Biochemist: The target is a DUF309 domain-containing protein from Roseobacteraceae.

Target sequence: MIDPDSGGRLPPHVYIPGQTPRHPENWFDAIKDSVTPDTKVEDLHQTDAFKTGLLYLKGGYFWECHEVLEAVWMQTPPASVEREMVQSLIQLANARLKILMGRPDAARRLCVMVDEHLQRCMPPQPILGLATEEVRGWLNAVRRELGQAI

Starting binder sequence: MLKVDPDDFYELFKIYEELKDKRVESLKEQGYSKKEINKFKREFKKLWFKEKSEAEKTGELNYEKLEEFVNQ

Backbone model:
């Protein structure tokens, strides 16, 4: 047991705008630079930015998830299911961030946007290694927290 | 300066996409190579993250600086 906290990937705290300090602007650069203009869309789910973005989403680092997944989004083709999937993940993180900021109405509006993106994630193939229905399950959990009908 | 909601970044994504795509299409029409277009993408990505970070602090995005960069 050498390092219990994966300190090279996790930021030192959760950033909640207006409540905690901002991270240094360059803290995420190496993660974001794992995606380049030459990264093929079929390889995006293997990038450090995508893997770290999912890690952050599951770990409660919602602003940070948004930040690193934006680099992935930048490399998705326009009008693609990959773009719709990444946008759904980013906006799901944003919805969860709004809950932490005490803004549940904004979170509810963001959940509507996530649902719209997921509707455009055309079946049947996994998209970036994710089943659309798995991400819909994550959305439904947030909507239950907000008291929305599922 | 363009006023933006510092707590809602979806509109910022639209601004980024429109500016980047307009320039990429213009560069393709002018016959620039993939290598040259990728150089623009890397440079604009760096500028975007810097300007987005400032907009998150201030509520105002320096759209003129972004537009000037993509139109050079």
């Amino acid at each position: 047991m050498i390092d219990p906290d994966s300190g090279g990937r996790l930021p030192p705290h959760v950033y909640i705008p207006g409540q905690t300090p901002r991270h240094p602007e360059n803290w995420f650069d190496a993660i974001k630079d794992s995606v380049t203009p030459d990264t093929k869309v079929e390889d995006l789910h293997q990038t450090d930015a995508f893997k770290t973005g999912l890690l952050y989403l599951k770990g409660g680092y919602f602003w940070e998830c948004h930040e690193v997944l934006e680099a992935v989004w930048m490399q998705t083709p326009p009008a693609s299911v990959e773009r719709e999937m990444v946008q759904s993940l980013i906006q799901l993180a944003n919805a969860r961030l709004k809950i932490l900021m005490g803004r549940p109405d904004a979170a509810r509006r963001l959940c509507v946007m996530v649902d719209e993106h997921l509707q455009r994630c055309m079946p049947p193939q996994p998209i970036l290694g994710l089943a659309t229905e798995e991400v819909r399950g994550w959305l439904n959990a947030v909507r239950r927290e907000l008291g929305q009908a599922i | 300066m363009l006023k933006v909601d510092p707590d809602d970044f979806y509109e910022l994504f639209k601004i980024y996409e429109e500016l980047k795509d307009k320039r990429v299409e213009s560069l393709k029409e002018q016959g620039y190579s993939k290598k040259e277009i990728n150089k623009f993408k890397r440079e604009f990505k760096k500028l975007w993250f810097k300007e987005k970070s400032e907009a998150e602090k201030t509520g105002e995005l320096n759209y003129e600086k972004l537009e000037e960069f993509v139109n050079q």

Structural biologist: Every structure and binding effect we discuss is computed rather than measured.

Biochemist: Does Tyr10Glu in the binder improve recognition of the target?

Structural biologist: No, predicted recognition is far worse than for the starting design. Tyr10, in the binder's first helix, rests against target Met113 and His117, and with glutamate the binder cannot be placed reliably. A negative charge probably suits that partly nonpolar patch poorly.

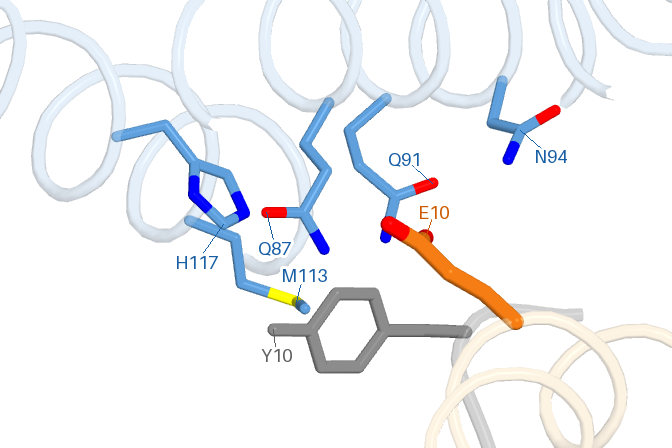
Tyr10Glu near target Met113 and His117, with the old side chain in gray, the new one in orange and target residues in blue. Only one of the repeated predictions is pictured each time, with dashes for its possible hydrogen bonds; only those that persist from model to model count as bonds in the text.

Biochemist: Is binding lower or higher after Phe49Lys?

Structural biologist: Much lower, by prediction. Phe49, in the binder's second helix, lies against target Lys32, Glu67, Glu70 and Met74, while the lysine variant has no dependable binding geometry. The ring presumably covers the carbon-rich parts of those side chains better than a flexible, charged chain can.

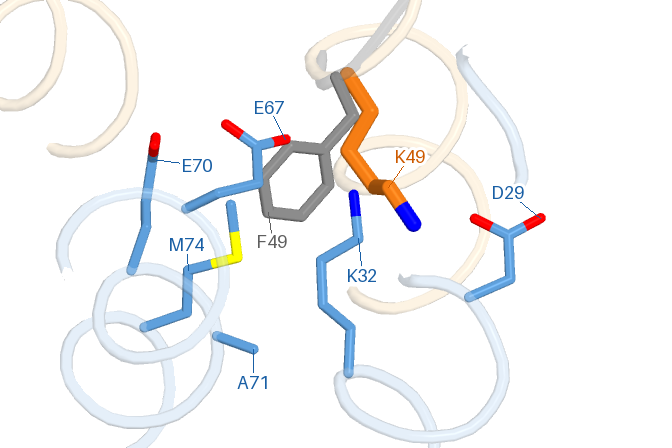
Phe49Lys with target Lys32, Glu67, Glu70 and Met74.

Biochemist: What does Glu29Lys do to the strength of the complex?

Structural biologist: It strengthens the modelled complex, and this design becomes the current lead. Neither side chain at this first-helix position keeps a contact with the target, so the contacts don't explain the gain.

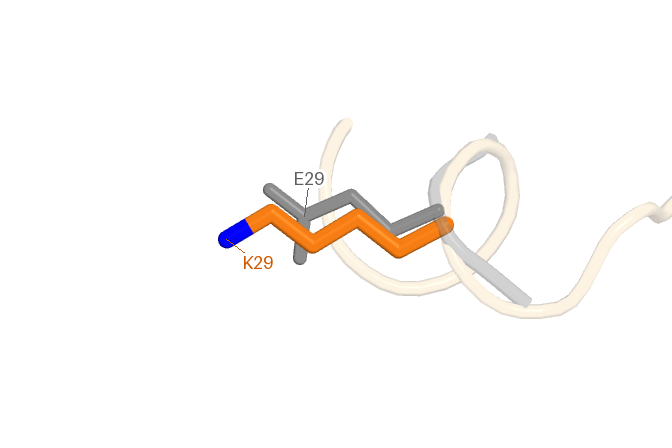
Glu29Lys, with no target residue near enough to show.

Biochemist: What would you expect from Tyr10Glu with Lys29 in place?

Structural biologist: Expect much weaker binding than for the current lead. Here the tyrosine touches target Gln91, Met113 and His117, and hydrogen-bonds to that histidine. Glutamate again leaves the binder's placement uncertain, so Lys29 apparently cannot compensate.

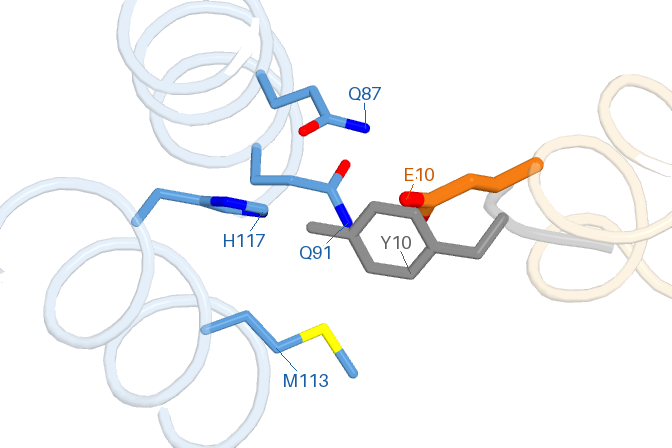
Tyr10Glu beside target Gln91, Met113 and His117.

Biochemist: Is the Asn38Arg variant worth pursuing for binding?

Structural biologist: No, it is predicted to bind far worse. Asn38, in the binder's second helix, sits against target Pro37 and hydrogen-bonds to target Asp38. Arginine keeps the proline contact and forms a salt bridge with the aspartate, but binder Tyr10 loses touch with target Gln91. Accommodating the longer side chain may shift the binder.

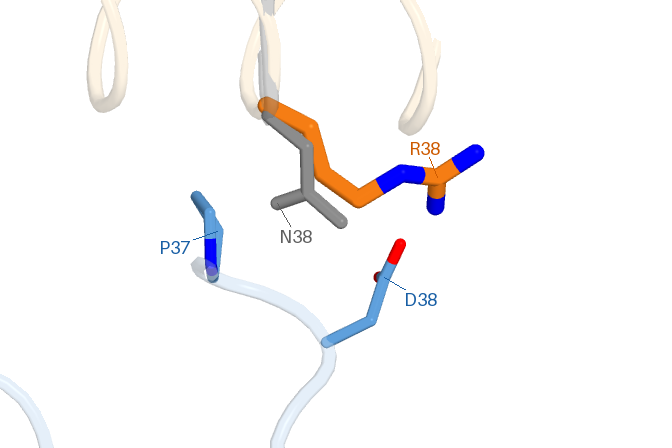
Asn38Arg with target Pro37 and Asp38.

Biochemist: Does Asn38Phe give better recognition?

Structural biologist: No, computed recognition falls sharply. The ring meets target Thr36, Pro37 and Asp38 but cannot keep the hydrogen bond. Binder Asp7, Tyr16 and Arg42 also lose their packing against target Lys98, Trp73 and Pro37, respectively, which suggests that bulk here disturbs the wider fit.

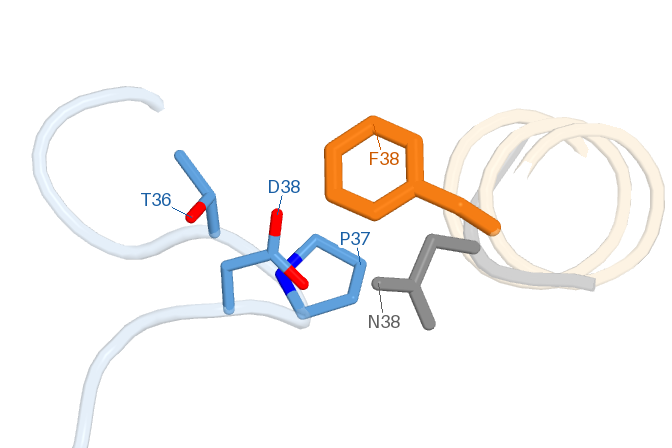
Asn38Phe alongside target Thr36, Pro37 and Asp38.

Biochemist: Does binding go down or up with Phe49His?

Structural biologist: Down a long way, in the prediction. The current lead's Phe49 nestles among target Lys32, Glu67, Glu70, Ala71 and Met74, whereas histidine gives no trustworthy arrangement of the complex. A ring alone seems insufficient when it is smaller and more polar.

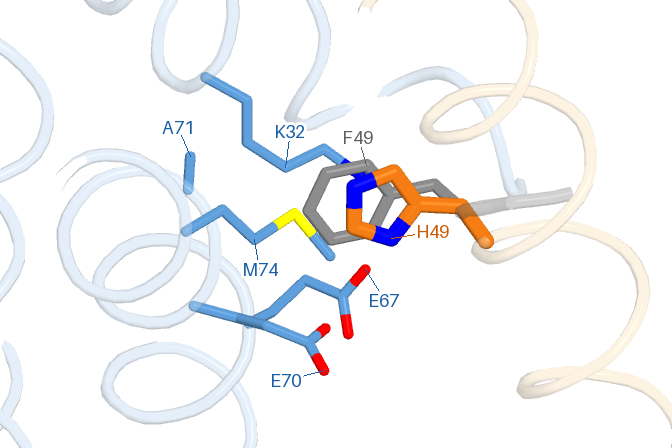
Phe49His among target Lys32, Glu67, Glu70, Ala71 and Met74.

Biochemist: How does Asn38His affect the strength of the complex?

Structural biologist: It weakens the predicted complex, though less than arginine or phenylalanine does. Histidine preserves both the contact with target Pro37 and the hydrogen bond to target Asp38, and adds packing against the latter. The contacts offer no clear reason for the decline.

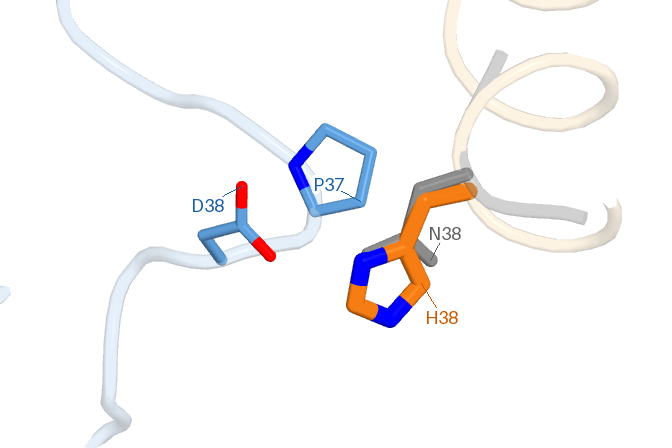
Asn38His next to target Pro37 and Asp38.

Biochemist: What should I expect from Tyr10Ser?

Structural biologist: Expect stronger binding, probably, so this substitution joins Glu29Lys in the current lead. Serine gives up the packing and hydrogen bond at target His117 and only grazes target Gln91 and Met113. A salt bridge from binder Lys45 to target Asp33 also disappears. Those losses don't account for a gain, but the result suggests that glutamate's problem is its charge more than the missing ring.

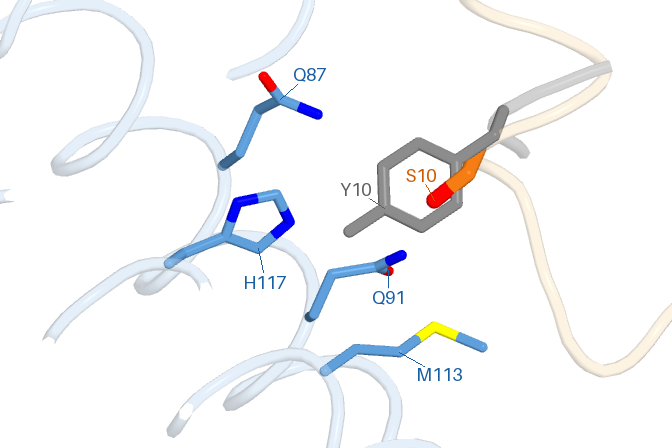
Tyr10Ser with target Gln87, Gln91, Met113 and His117.

Biochemist: Is Lys52Asn worth taking further?

Structural biologist: No, its computed binding is far poorer. Lys52, in the binder's second helix, forms salt bridges with target Glu67 and Glu70 and leans on Glu70. Asparagine scarcely reaches Glu70, and binder Glu17 comes away from target Trp73. This acidic patch appears to need a long, positively charged partner.

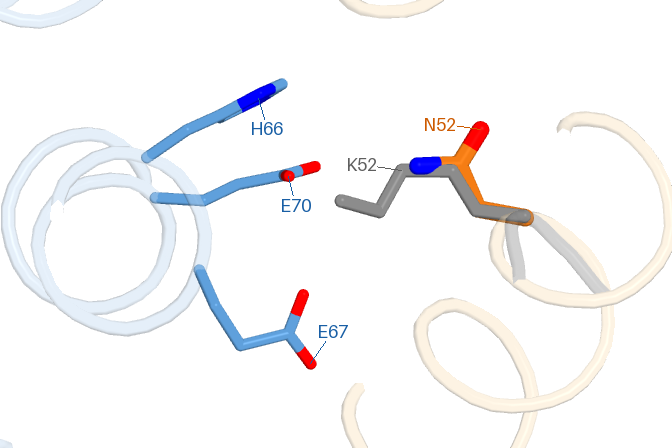
Lys52Asn near target His66, Glu67 and Glu70.

Biochemist: Does Phe13Met improve recognition?

Structural biologist: Yes, predicted recognition improves, and the current lead now carries it with Glu29Lys and Tyr10Ser. In the first helix, phenylalanine contacts target Glu70, Trp73 and Ile90, and methionine trades Ile90 for target Met74. Binder Phe9 gains target Glu70, Trp73 and Gln87 while leaving Asn94, and binder Tyr16 leaves target Trp73. The flexible, still hydrophobic methionine may give Phe9 room to settle.

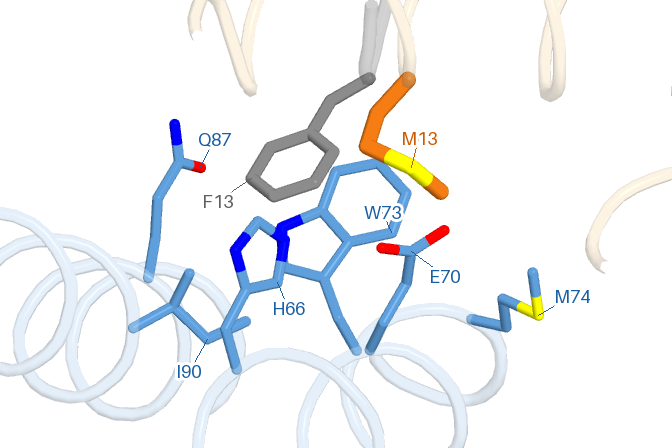
Phe13Met amid target Glu70, Trp73, Met74 and Ile90.

Biochemist: Is binding lower or higher after Arg42Thr?

Structural biologist: Neither; predicted binding is essentially the same, and the current lead stays. Arginine in the second helix rests on target Pro37, which threonine only brushes. Binder Lys57 also moves out of a close like-charge pairing with target Arg22. The arginine's packing seems dispensable.

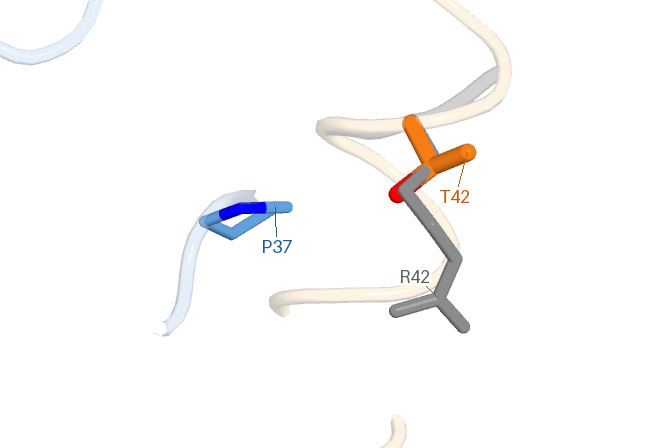
Arg42Thr beside target Pro37.

Biochemist: What does Phe49Lys do to the complex in the current lead?

Structural biologist: It greatly weakens the modelled complex. The ring's broad packing gives way to a salt bridge with target Glu67 and a positive charge near target Lys32. Binder Asp5 and Asp7 gain salt bridges to target Arg109, and Asp7 gains a backbone hydrogen bond with target Gln91. However, binder Asn38 loses its hydrogen bond to target Asp38, and binder Asp7 and Lys41 stop packing against target Lys98 and Pro37, respectively. The new polar contacts apparently cannot replace the nonpolar fit.

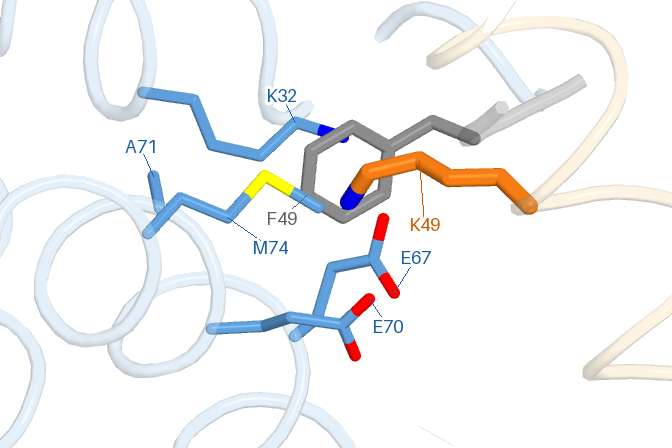
Phe49Lys with target Lys32, Glu67, Glu70, Ala71 and Met74.

Biochemist: What would you expect with Ser53Glu?

Structural biologist: Expect roughly unchanged binding, so the current lead keeps serine. That second-helix serine hydrogen-bonds with target Arg22. Glutamate makes a salt bridge there instead, but also approaches the negative target Glu67, so attraction and repulsion may cancel.

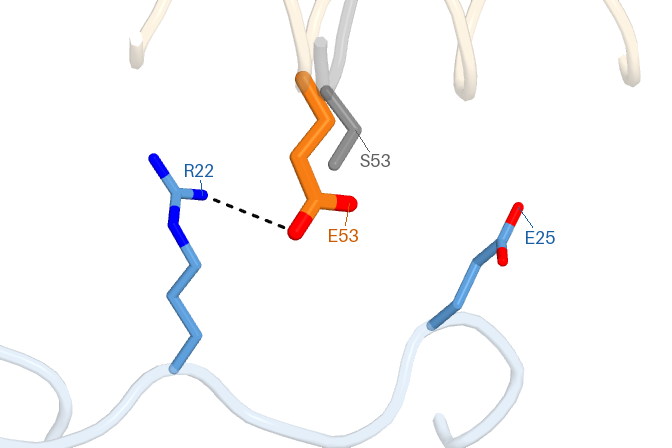
Ser53Glu near target Arg22 and Glu25.

Biochemist: Is the Phe49Leu design worth pursuing?

Structural biologist: No, it is predicted to bind much worse. Leucine still touches target Glu70 and Met74 but misses Lys32, Glu67 and Ala71, and binder Lys45 no longer lies against target Lys32. The site seems to require phenylalanine's breadth as well as its hydrophobicity.

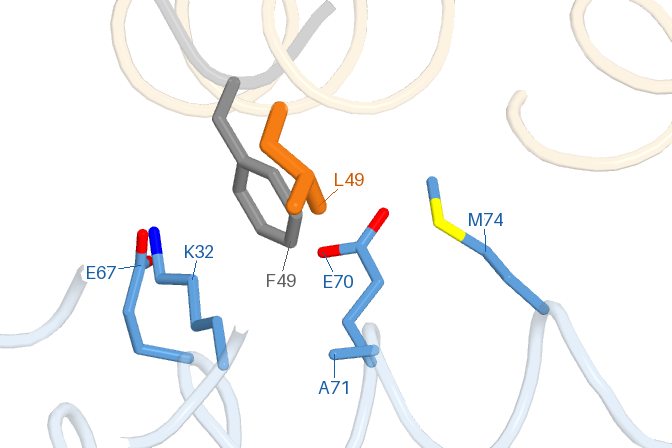
Phe49Leu among target Lys32, Glu67, Glu70, Ala71 and Met74.

Biochemist: Does Lys41Asn help the binder recognize the target?

Structural biologist: No, modelled recognition worsens greatly. Both side chains reach target Pro37 from the second helix, though binder Lys45 loses its packing against target Lys32. Lysine's length or charge may matter, but the contacts hardly explain so large a drop.

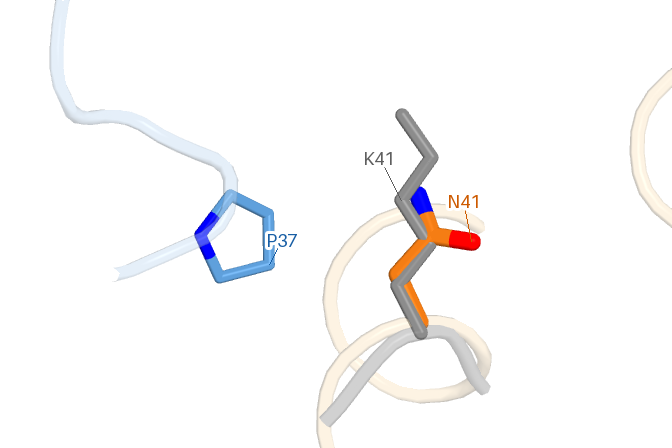
Lys41Asn next to target Pro37.

Biochemist: Is binding lower or higher with Asn38His in the current lead?

Structural biologist: Neither; this time it is computed to be about the same, and asparagine stays. Histidine again keeps the contact with target Pro37 and the hydrogen bond to target Asp38, while also packing against that aspartate. Its cost seems to depend on the rest of the binder.

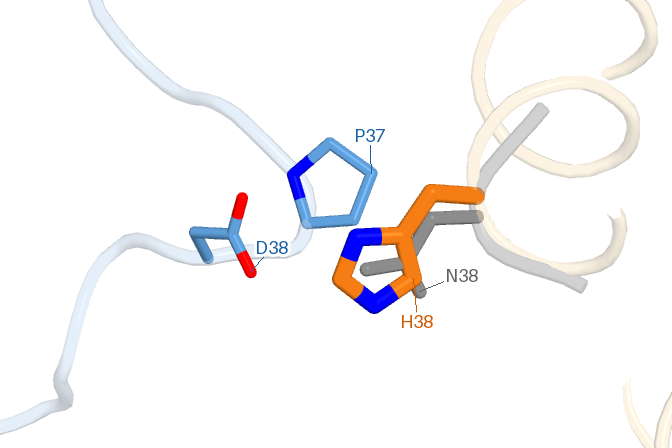
Asn38His with target Pro37 and Asp38.

Biochemist: Which design ranks best overall?

Structural biologist: The one combining Tyr10Ser, Phe13Met and Glu29Lys. It ranks far above the starting design, and its interface is predicted with confidence.

Its sequence: MLKVDPDDFSELMKIYEELKDKRVESLKKQGYSKKEINKFKREFKKLWFKEKSEAEKTGELNYEKLEEFVNQ

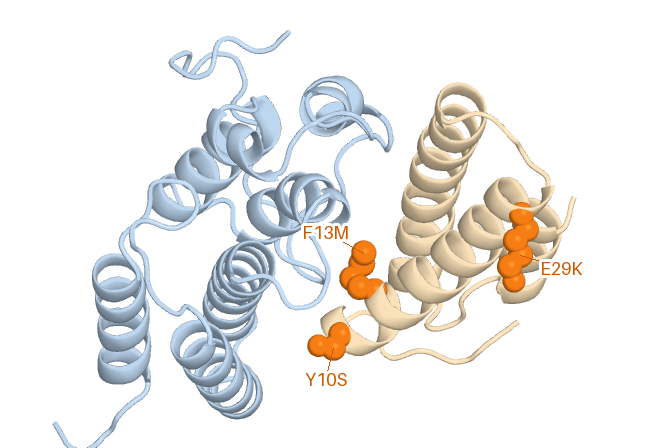
The whole complex, with the target in pale blue, the binder in pale orange and the side chains from Tyr10Ser, Phe13Met and Glu29Lys as orange spheres.

Biochemist: So what does this target want from a binder?

Structural biologist: On the binder's second helix, the predictions favor a broad, nonpolar ring at position 49, against target Lys32, Glu67, Glu70, Ala71 and Met74. They also favor a long, positive side chain at 52 for those glutamates, lysine at 41 by target Pro37, and a compact hydrogen-bond donor at 38 for target Asp38. Positions 42 and 53 tolerate threonine and glutamate, respectively.

On the first helix, they favor flexible, hydrophobic methionine at 13 against target Trp73 and Met74, and small, neutral serine at 10, which hydrogen-bonds to target Gln87 in the best design. Lysine is preferred at 29, despite having no steady contact. Binder Phe9, Glu17, Lys45 and Trp48 also form part of the modelled interface, though no substitution tests them.

The predictions argue against glutamate at 10, arginine or phenylalanine at 38, asparagine at 41 or 52, and lysine, histidine or leucine at 49. Histidine at 38 is neutral at best. At this site, they favor a good fit of shape over simply adding a salt bridge.